Target, a DUF1257 domain-containing protein: MSHIVTITTQIRDPIALNSACTRLSLPLPTIGTANLFSTEATGHCVQLPEWRYPVVCHLETGQLSYDNFEGRWGDQRHLNRLVQAYAVEKTRLEARRAGHTIVEQALEDGSIKLTVQVGGAA

Starting binder, a 93-residue minibinder: SPLESLEDLFKIIAKAGAMFADLRLKKDENGNIKLTFELKPGPKYTKKEYEKIKKKLKKRIEEMPMPESDRKEALELLDIFMKVMENFVTEEQ

Here is the predicted structure of the unmutated complex.
Amino acid sequence: MSHIVTITTQIRDPIALNSACTRLSLPLPTIGTANLFSTEATGHCVQLPEWRYPVVCHLETGQLSYDNFEGRWGDQRHLNRLVQAYAVEKTRLEARRAGHTIVEQALEDGSIKLTVQVGGAA
Amino acid sequence: SPLESLEDLFKIIAKAGAMFADLRLKKDENGNIKLTFELKPGPKYTKKEYEKIKKKLKKRIEEMPMPESDRKEALELLDIFMKVMENFVTEEQ
């Protein structure tokens, strides 16, 4: 029986994805084909903490393919943190490119507060 | 002030439609406009919800009384916020 999950995100930037992995102290994504219990998937493969199988990021479409068997083979919270970290890193890239400044503050509940201000390159 | 009303509107819209964002738009002591938002872990927006939020926020900024220079800065920061929100859009629904 297949437990494969495919969701569509906007994770399409390999630079932001690498930075997200670094932020979370994860191995950098590997490009290739990974086994997902019942099938194979090809893309940028991210190994999450304590996950049995990696998350495969299809950067051309933003799709993620994974099989954590509804949490039994990996805690969904680690994927949620990867998505959050990617969003933070993508925001930093976009703001820097636009000449804006960013201040971030990690909160105790796991949220990240971002403040973006127009201008102020230094 | 106009920016105070805008902050309240963003907070209401973000709270109602965003699982991850608590938007605040402020003017600092030097007159610079800042957009603050809070990112929670996890992906959870449909494309439809994303577009609806984008239209509402843009329309509200365009309709609120404020100096045109402030409006321009607010729209630029809105674009950055909407790009961040895109990262949480899924097509499951």
């Amino acid at each position: 029986m297949s437990h494969i999950v495919t969701i569509t995100t906007q994770i399409r930037d390999p630079i932001a994805l690498n930075s997200a992995c670094t932020r979370l102290s994860l191995p950098l994504p590997t490009i290739g084909t990974a086994n997902l219990f019942s099938t194979e998937a090809t893309g940028h493969c991210v190994q999450l903490p304590e996950w049995r199988y990696p998350v495969v990021c299809h950067l051309e479409t933003g799709q993620l393919s994974y099989d954590n068997f509804e949490g039994r083979w990996g805690d969904q919270r680690h994927l949620n943190r990867l998505v959050q970290a990617y969003a933070v890193e993508k925001t930093r890239l976009e703001a820097r490119r636009a000449g804006h400044t960013i201040v971030e503050q990690a909160l105790e509940d796991g949220s990240i507060k971002l403040t973006v201000q127009v201008g102020g390159a230094a | 002030s106009p920016l105070e009303s805008l902050e309240d509107l963003f907070k209401i819209i973000a709270k109602a439609g965003a699982m991850f964002a608590d938007l605040r738009l402020k003017k600092d002591e030097n007159g610079n406009i800042k957009l603050t938002f809070e990112l929670k872990p996890g992906p959870k927006y449909t494309k439809k919800e994303y577009e609806k939020i984008k239209k509402k926020l843009k329309k509200r900024i365009e309709e609120m009384p404020m100096p045109e220079s402030d409006r321009k800065e607010a729209l630029e920061l809105l674009d950055i916020f909407m790009k961040v929100m895109e990262n949480f859009v899924t097509e499951e629904q």

The site comprised a target strand running from G110 to Q117, a helical face from N80 to A95, and residues near the N-terminus. The binder's second strand paired with the target strand, while its third helix lay against the helical face. All structures and changes in binding described here were computed, not measured. Each trial modified the incumbent, the best design up to that point.

## Trial 1

K34E, F37R and L39F altered the binder's second strand, where K34 lay against target T115 and Q117, and F37 and L39 both paired with the target backbone and contacted L114. Carrying these replacements, the binder was predicted to bind far worse than the incumbent. No reliable complex emerged. Placing arginine beside the nonpolar L114 was a plausible cause, though not an isolated one.

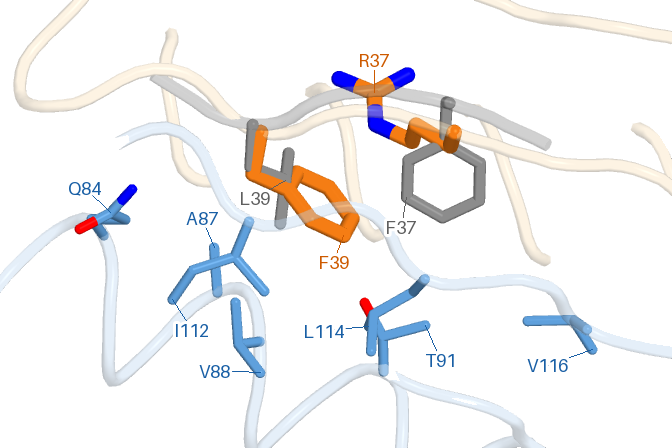
Binder L39F and F37R near target I112, L114 and V116, with old side chains gray, new ones orange and target residues blue. Each close-up shows one of several predicted models, with close polar atoms joined by dashes; the text counts only contacts that most of the models share.

## Trial 2

F37E was combined with K40S and F88Y. Binder F37 rested on target L114, K40 hydrogen-bonded to target S111, and F88 contacted target V83 and A87. The binder bearing them was expected to engage the target far less tightly than the incumbent. Its placement was uncertain. Burying a carboxylate at position 37 would be costly, but the other replacements could also have contributed.

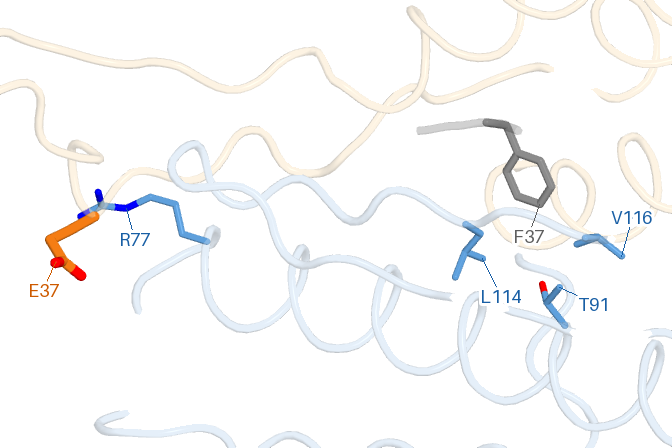
Binder F37E near target T91, L114 and V116, with the variant superposed on the earlier design's pose.

## Trial 3

G42T, N87Y and T90S were made together. Binder G42 formed a backbone hydrogen bond with target N80, N87 contacted target Y86 and A87, and T90 grazed target T8. With these in the sequence, predicted affinity was about unchanged. T42 only brushed the target's N80, and neither Y87 nor S90 held a persistent contact. New contacts from binder P41 and P43 to target S111 and N80 may have offset the losses.

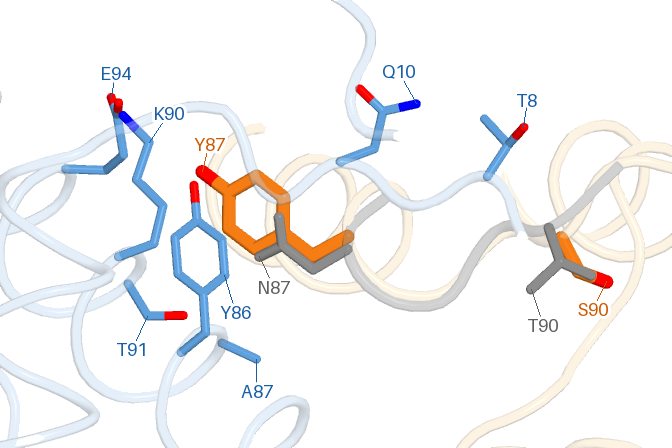
Binder N87Y and T90S near target T8, Y86, A87 and K90.

## Trial 4

D22Y and L25V fell in the binder's first strand, where neither original residue consistently touched the target. In the calculations, the pair appeared to be neutral for binding. The new side chains also stayed clear of the target, which probably explained their lack of effect.

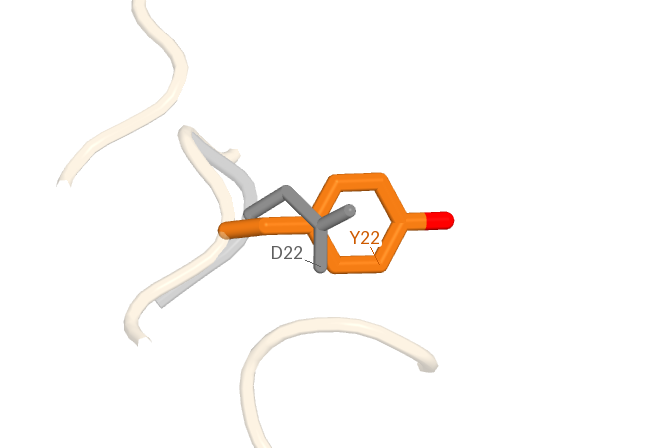
Binder D22Y, with no target residue close enough to be drawn.

## Trial 5

F37E was paired with N87L, altering the binder residues that contacted target L114 and target Y86 and A87, respectively. After these replacements, the complex was predicted to form less readily. The model gave no dependable arrangement. F37E was shared with trial 2, strengthening the suspicion that charge was unwelcome at position 37.

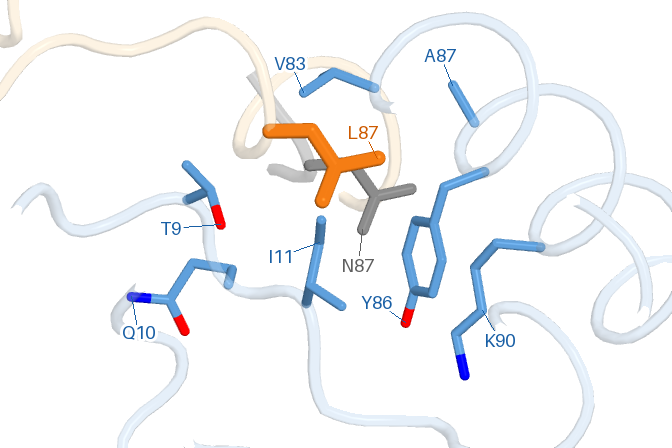
Binder N87L near target Q10, V83, Y86 and A87.

## Trial 6

F37Y added a hydroxyl to the binder ring resting on target L114, and G42P replaced the loop glycine bonded to the backbone of target N80. Carrying both, the binder was predicted to bind far worse than the incumbent. It could not be placed with confidence. The hydroxyl may have been poorly accommodated in nonpolar surroundings, or proline, which is rigid and lacks an amide hydrogen, may have disrupted the loop.

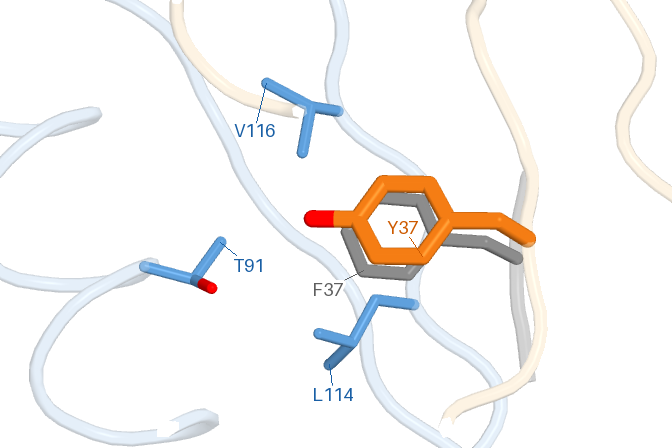
Binder F37Y near target T91, L114 and V116.

## Trial 7

E38V replaced a glutamate of the binder's second strand that lay against target L107 and close to target D109. The binder bearing E38V was expected to engage the target more tightly, and became the incumbent. Valine kept the L107 contact and added one with target K113. It probably helped by removing repulsion from D109 and supplying a β-branched, nonpolar side chain suited to a strand.

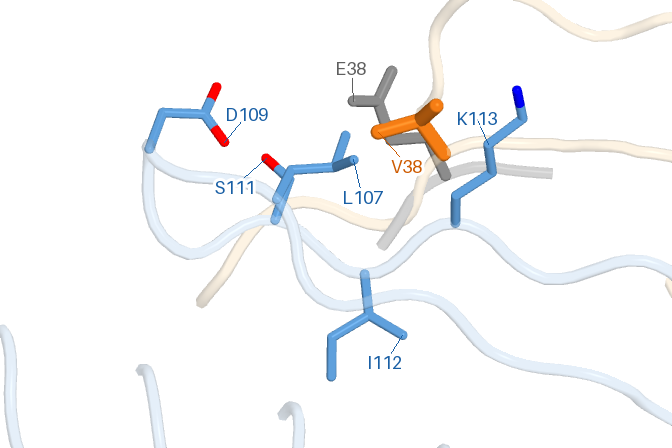
Binder E38V near target L107, D109 and K113.

## Trial 8

E73R and K83E reversed two charges in the binder's third helix. E73 had contacted target V118, and K83 formed a salt bridge with target E94. Once both were in the sequence, predicted affinity was lower. R73 merely skimmed target G119, and E83 scarcely reached E94. Exchanging an attractive charge pair for a repulsive one was a likely contributor.

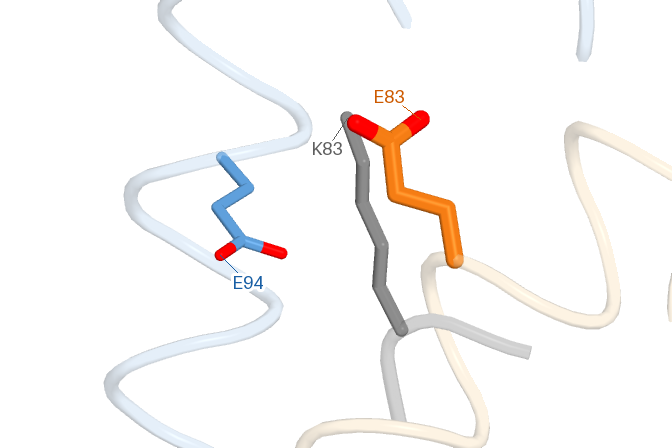
Binder K83E beside target E94.

## Trial 9

I80T and E92Q affected the binder's third helix and tail. I80 sat against target H100 and V116, and E92 against target I7. According to the model, the pair appeared to compromise binding. T80 retained only V116, Q92 touched target V5, T6 and I7 lightly, and the salt bridge from binder K83 to target E94 disappeared. The smaller, more polar threonine may have filled its space less well.

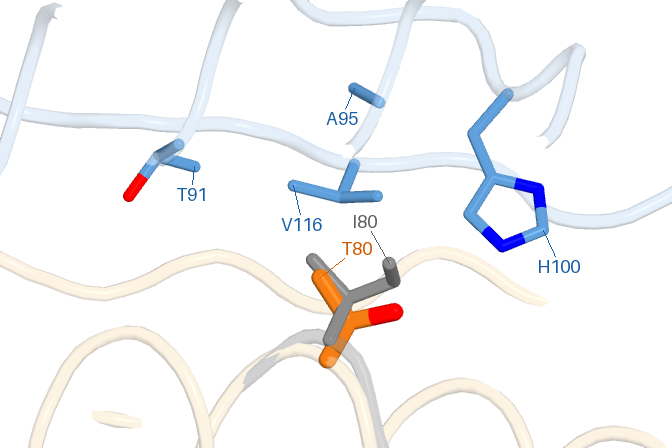
Binder I80T near target T91, A95, H100 and V116.

## Trial 10

K83V alone replaced the binder lysine that contacted and ion-paired with target E94. With this replacement, the complex was predicted to form less readily. Valine still touched E94 but could not form the salt bridge, and binder F88 lost contact with target Q84. In this background, the lost charge pairing apparently went uncompensated.

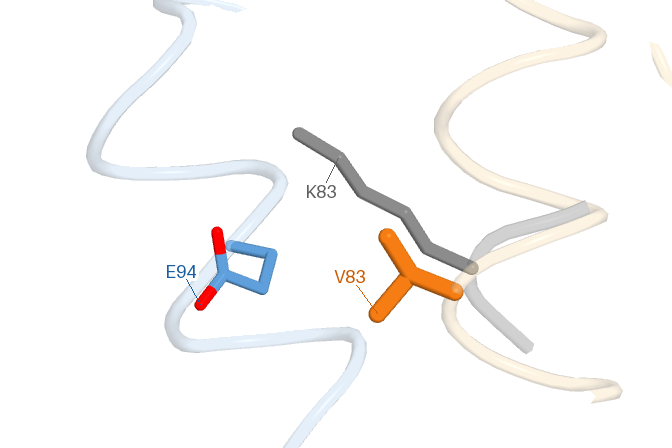
Binder K83V beside target E94.

## Trial 11

T90N changed a residue in the binder's tail that grazed target T8 and T9. Carrying T90N, the binder was predicted to bind far worse than the incumbent. N90 made no lasting contact. Elsewhere, binder L77 and I80 lost target Q117 and H100, respectively, while binder I33 gained a backbone hydrogen bond with target V118. These shifts did not readily explain so large an effect.

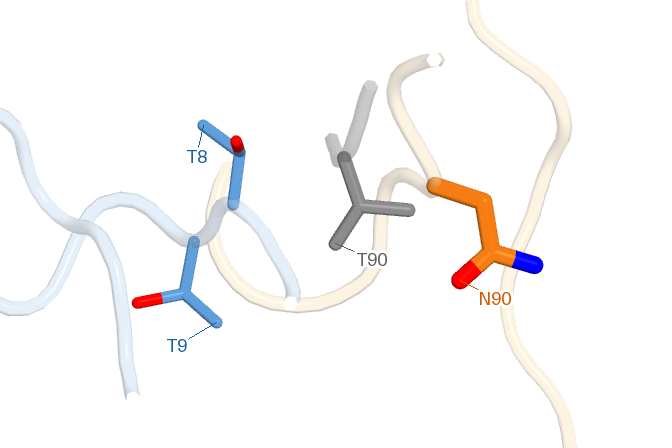
Binder T90N near target T8 and T9.

## Trial 12

K44I replaced a binder loop residue without stable target contacts, and E76D shortened a helix residue that brushed target H100 and V118. The binder bearing both was expected to engage the target less tightly than the incumbent. Neither new residue held a contact. Despite gains elsewhere, binder L77 lost target V116 and Q117, and the bridge to target E94 broke. Aspartate, a poorer helix former than glutamate, may have unsettled the helix.

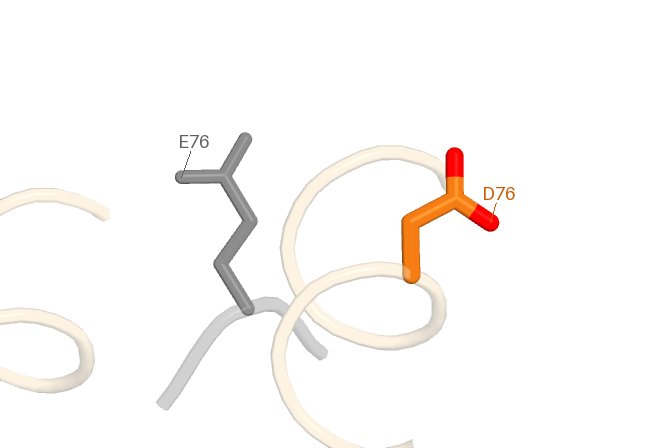
Binder E76D, with the old binder superposed on the new pose and no target residue close enough to be drawn.

## Trial 13

K83V, N87S and T90Q were introduced together. Binder K83 was ion-paired with target E94, N87 contacted target A87, and T90 grazed target T8 and T9. Once all three were present, predicted affinity was higher, and the variant became the incumbent.

Binder V83 contacted target K90 and E94, S87 contacted target Y86 and A87, and Q90 lightly touched target I7, T8, T9 and V83. Binder E76 and I80 also gained target H100 and A95, respectively. Smaller side chains at 83 and 87 may have let the helix settle closer. Because K83V alone had been unfavorable, the gain seemed to depend on one or both accompanying replacements.

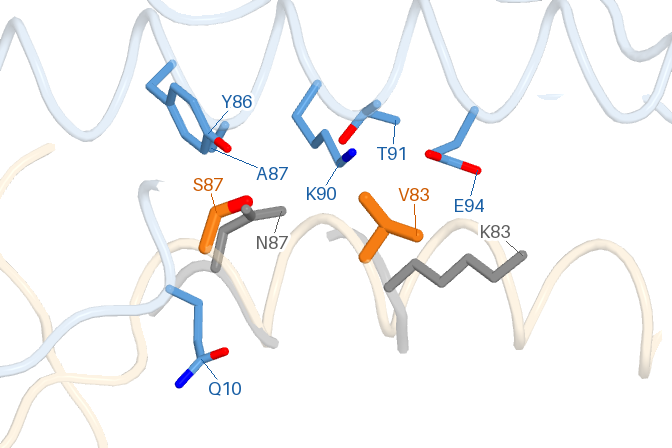
Binder N87S and K83V near target Y86, A87, K90 and E94.

## Trial 14

D28M and I33L lay in the binder's first and second strands. D28 had no persistent target contact, and I33 skimmed target V116, Q117 and V118. In the calculations, the pair appeared to boost binding, and both were carried forward. M28 rested on target Q117, which binder N32 ceased to contact, and L33 formed a backbone hydrogen bond with target V118. Methionine's reach and the extended strand pairing could each have helped, although that bond had also appeared in trials 11 and 12.

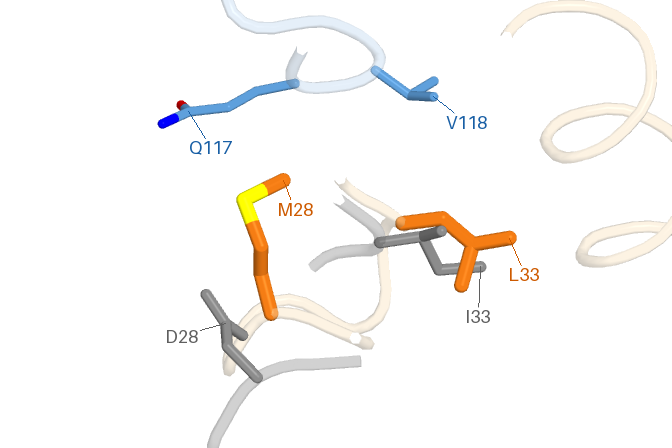
Binder I33L and D28M near target Q117 and V118.

## Trial 15

V38I enlarged the binder residue contacting target L107 and K113. Q93N shortened the terminal residue, which lay against target T6, bonded to its backbone and hydrogen-bonded to target T8. After both replacements, the complex was predicted to form about as readily as before, and the incumbent was retained. Both positions kept their contacts, as might be expected of conservative changes.

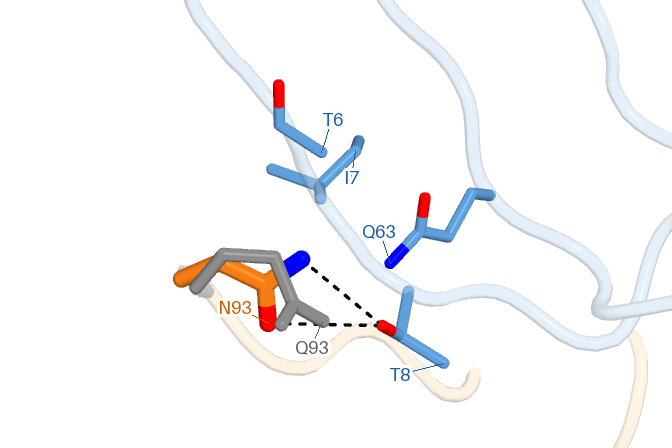
Binder Q93N near target T6, I7, T8 and Q63.

## Trial 16

L35I and F37M altered binder residues whose backbones paired with target V116 and L114, respectively; the F37 ring also rested on L114. Carrying both, the binder was predicted to bind better, and became the incumbent. The backbone bonds persisted, but M37 no longer packed against L114, so the contacts did not explain the gain. Isoleucine may have stabilized the strand, or flexible methionine may have fitted better while keeping position 37 nonpolar.

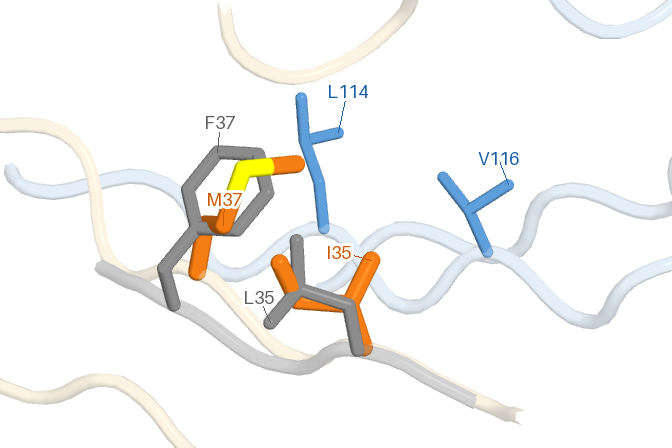
Binder F37M and L35I near target L114 and V116.

## Trial 17

E73Q removed the charge from a binder helix residue lying against target V118. The binder bearing E73Q was expected to engage the target about as tightly as the incumbent, and was not adopted. Glutamine preserved the contact, suggesting that the negative charge contributed little there.

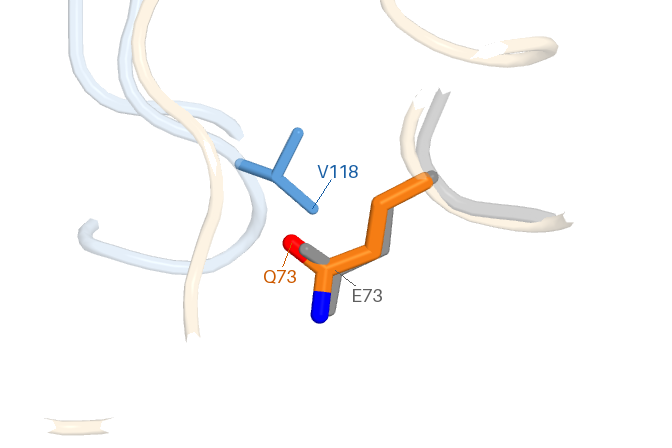
Binder E73Q beside target V118.

## Trial 18

N32L and L39F affected opposite ends of the binder's second strand. N32 hydrogen-bonded to the backbone of target V118, while L39 bonded to target Q84 and I112 through its backbone and contacted L114. With both in the sequence, predicted affinity was about unchanged, and the incumbent stood. L32 lost the hydrogen bond, whereas F39 kept its interactions and added packing against target Q84, V88 and I112. These effects may have cancelled, and the tolerance of L39F here cast suspicion on its partners in trial 1.

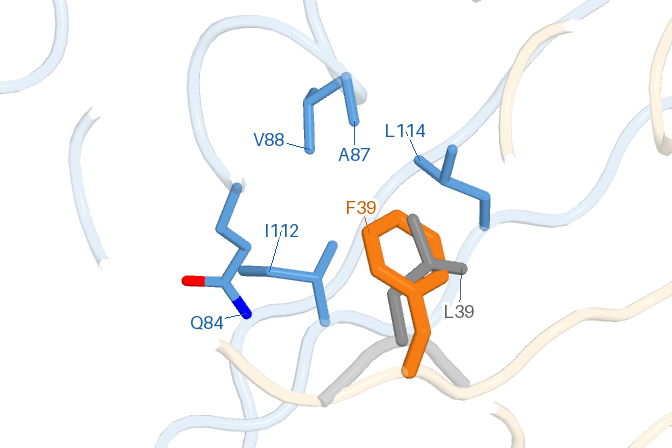
Binder L39F near target Q84, V88, I112 and L114.

## Final design and requirements of the site

The best design overall came from trial 16 and carried D28M, I33L, L35I, F37M, E38V, K83V, N87S and T90Q. It had a confidently modelled interface and was predicted to bind far better than the starting binder.

Final sequence: SPLESLEDLFKIIAKAGAMFADLRLKKMENGNLKITMVLKPGPKYTKKEYEKIKKKLKKRIEEMPMPESDRKEALELLDIFMVVMESFVQEEQ

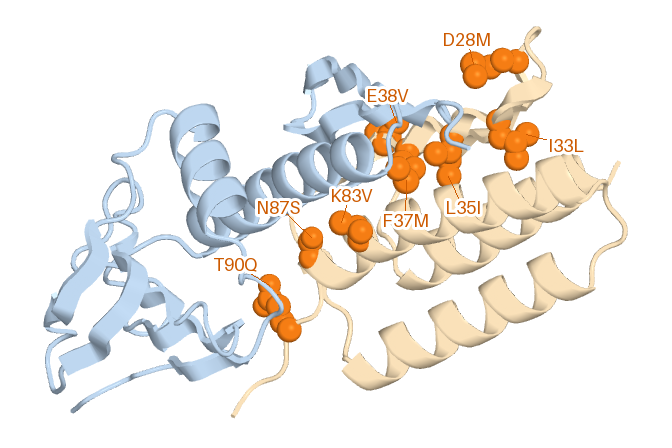
The final complex, with the target pale blue, the binder pale orange and side chains differing from the start shown as orange spheres.

The predictions favored a binder strand whose positions 33, 35, 37 and 39 paired with the backbone of target V118, V116, L114 and I112, using nonpolar side chains. Every variant with a charged or hydroxyl-bearing residue at 37 fared worse, although none tested it alone. The clearest isolated preference was for an uncharged, β-branched residue over glutamate at binder position 38, near target D109. Methionine at binder position 28 usefully reached target Q117, though only as part of a pair.

Along the binder helix, the predictions favored retaining nonpolar L77, I80, V84 and F88 against the target's strand and helical face. Position 83 suited either lysine, paired with target E94, or valine accompanied by S87 and Q90. The binder's tail contributed backbone bonds to target T6 and T8. Changes to avoid were K83V or T90N alone and, less certainly, an acid facing target E94, proline at binder position 42, and shorter side chains at 76 and 80.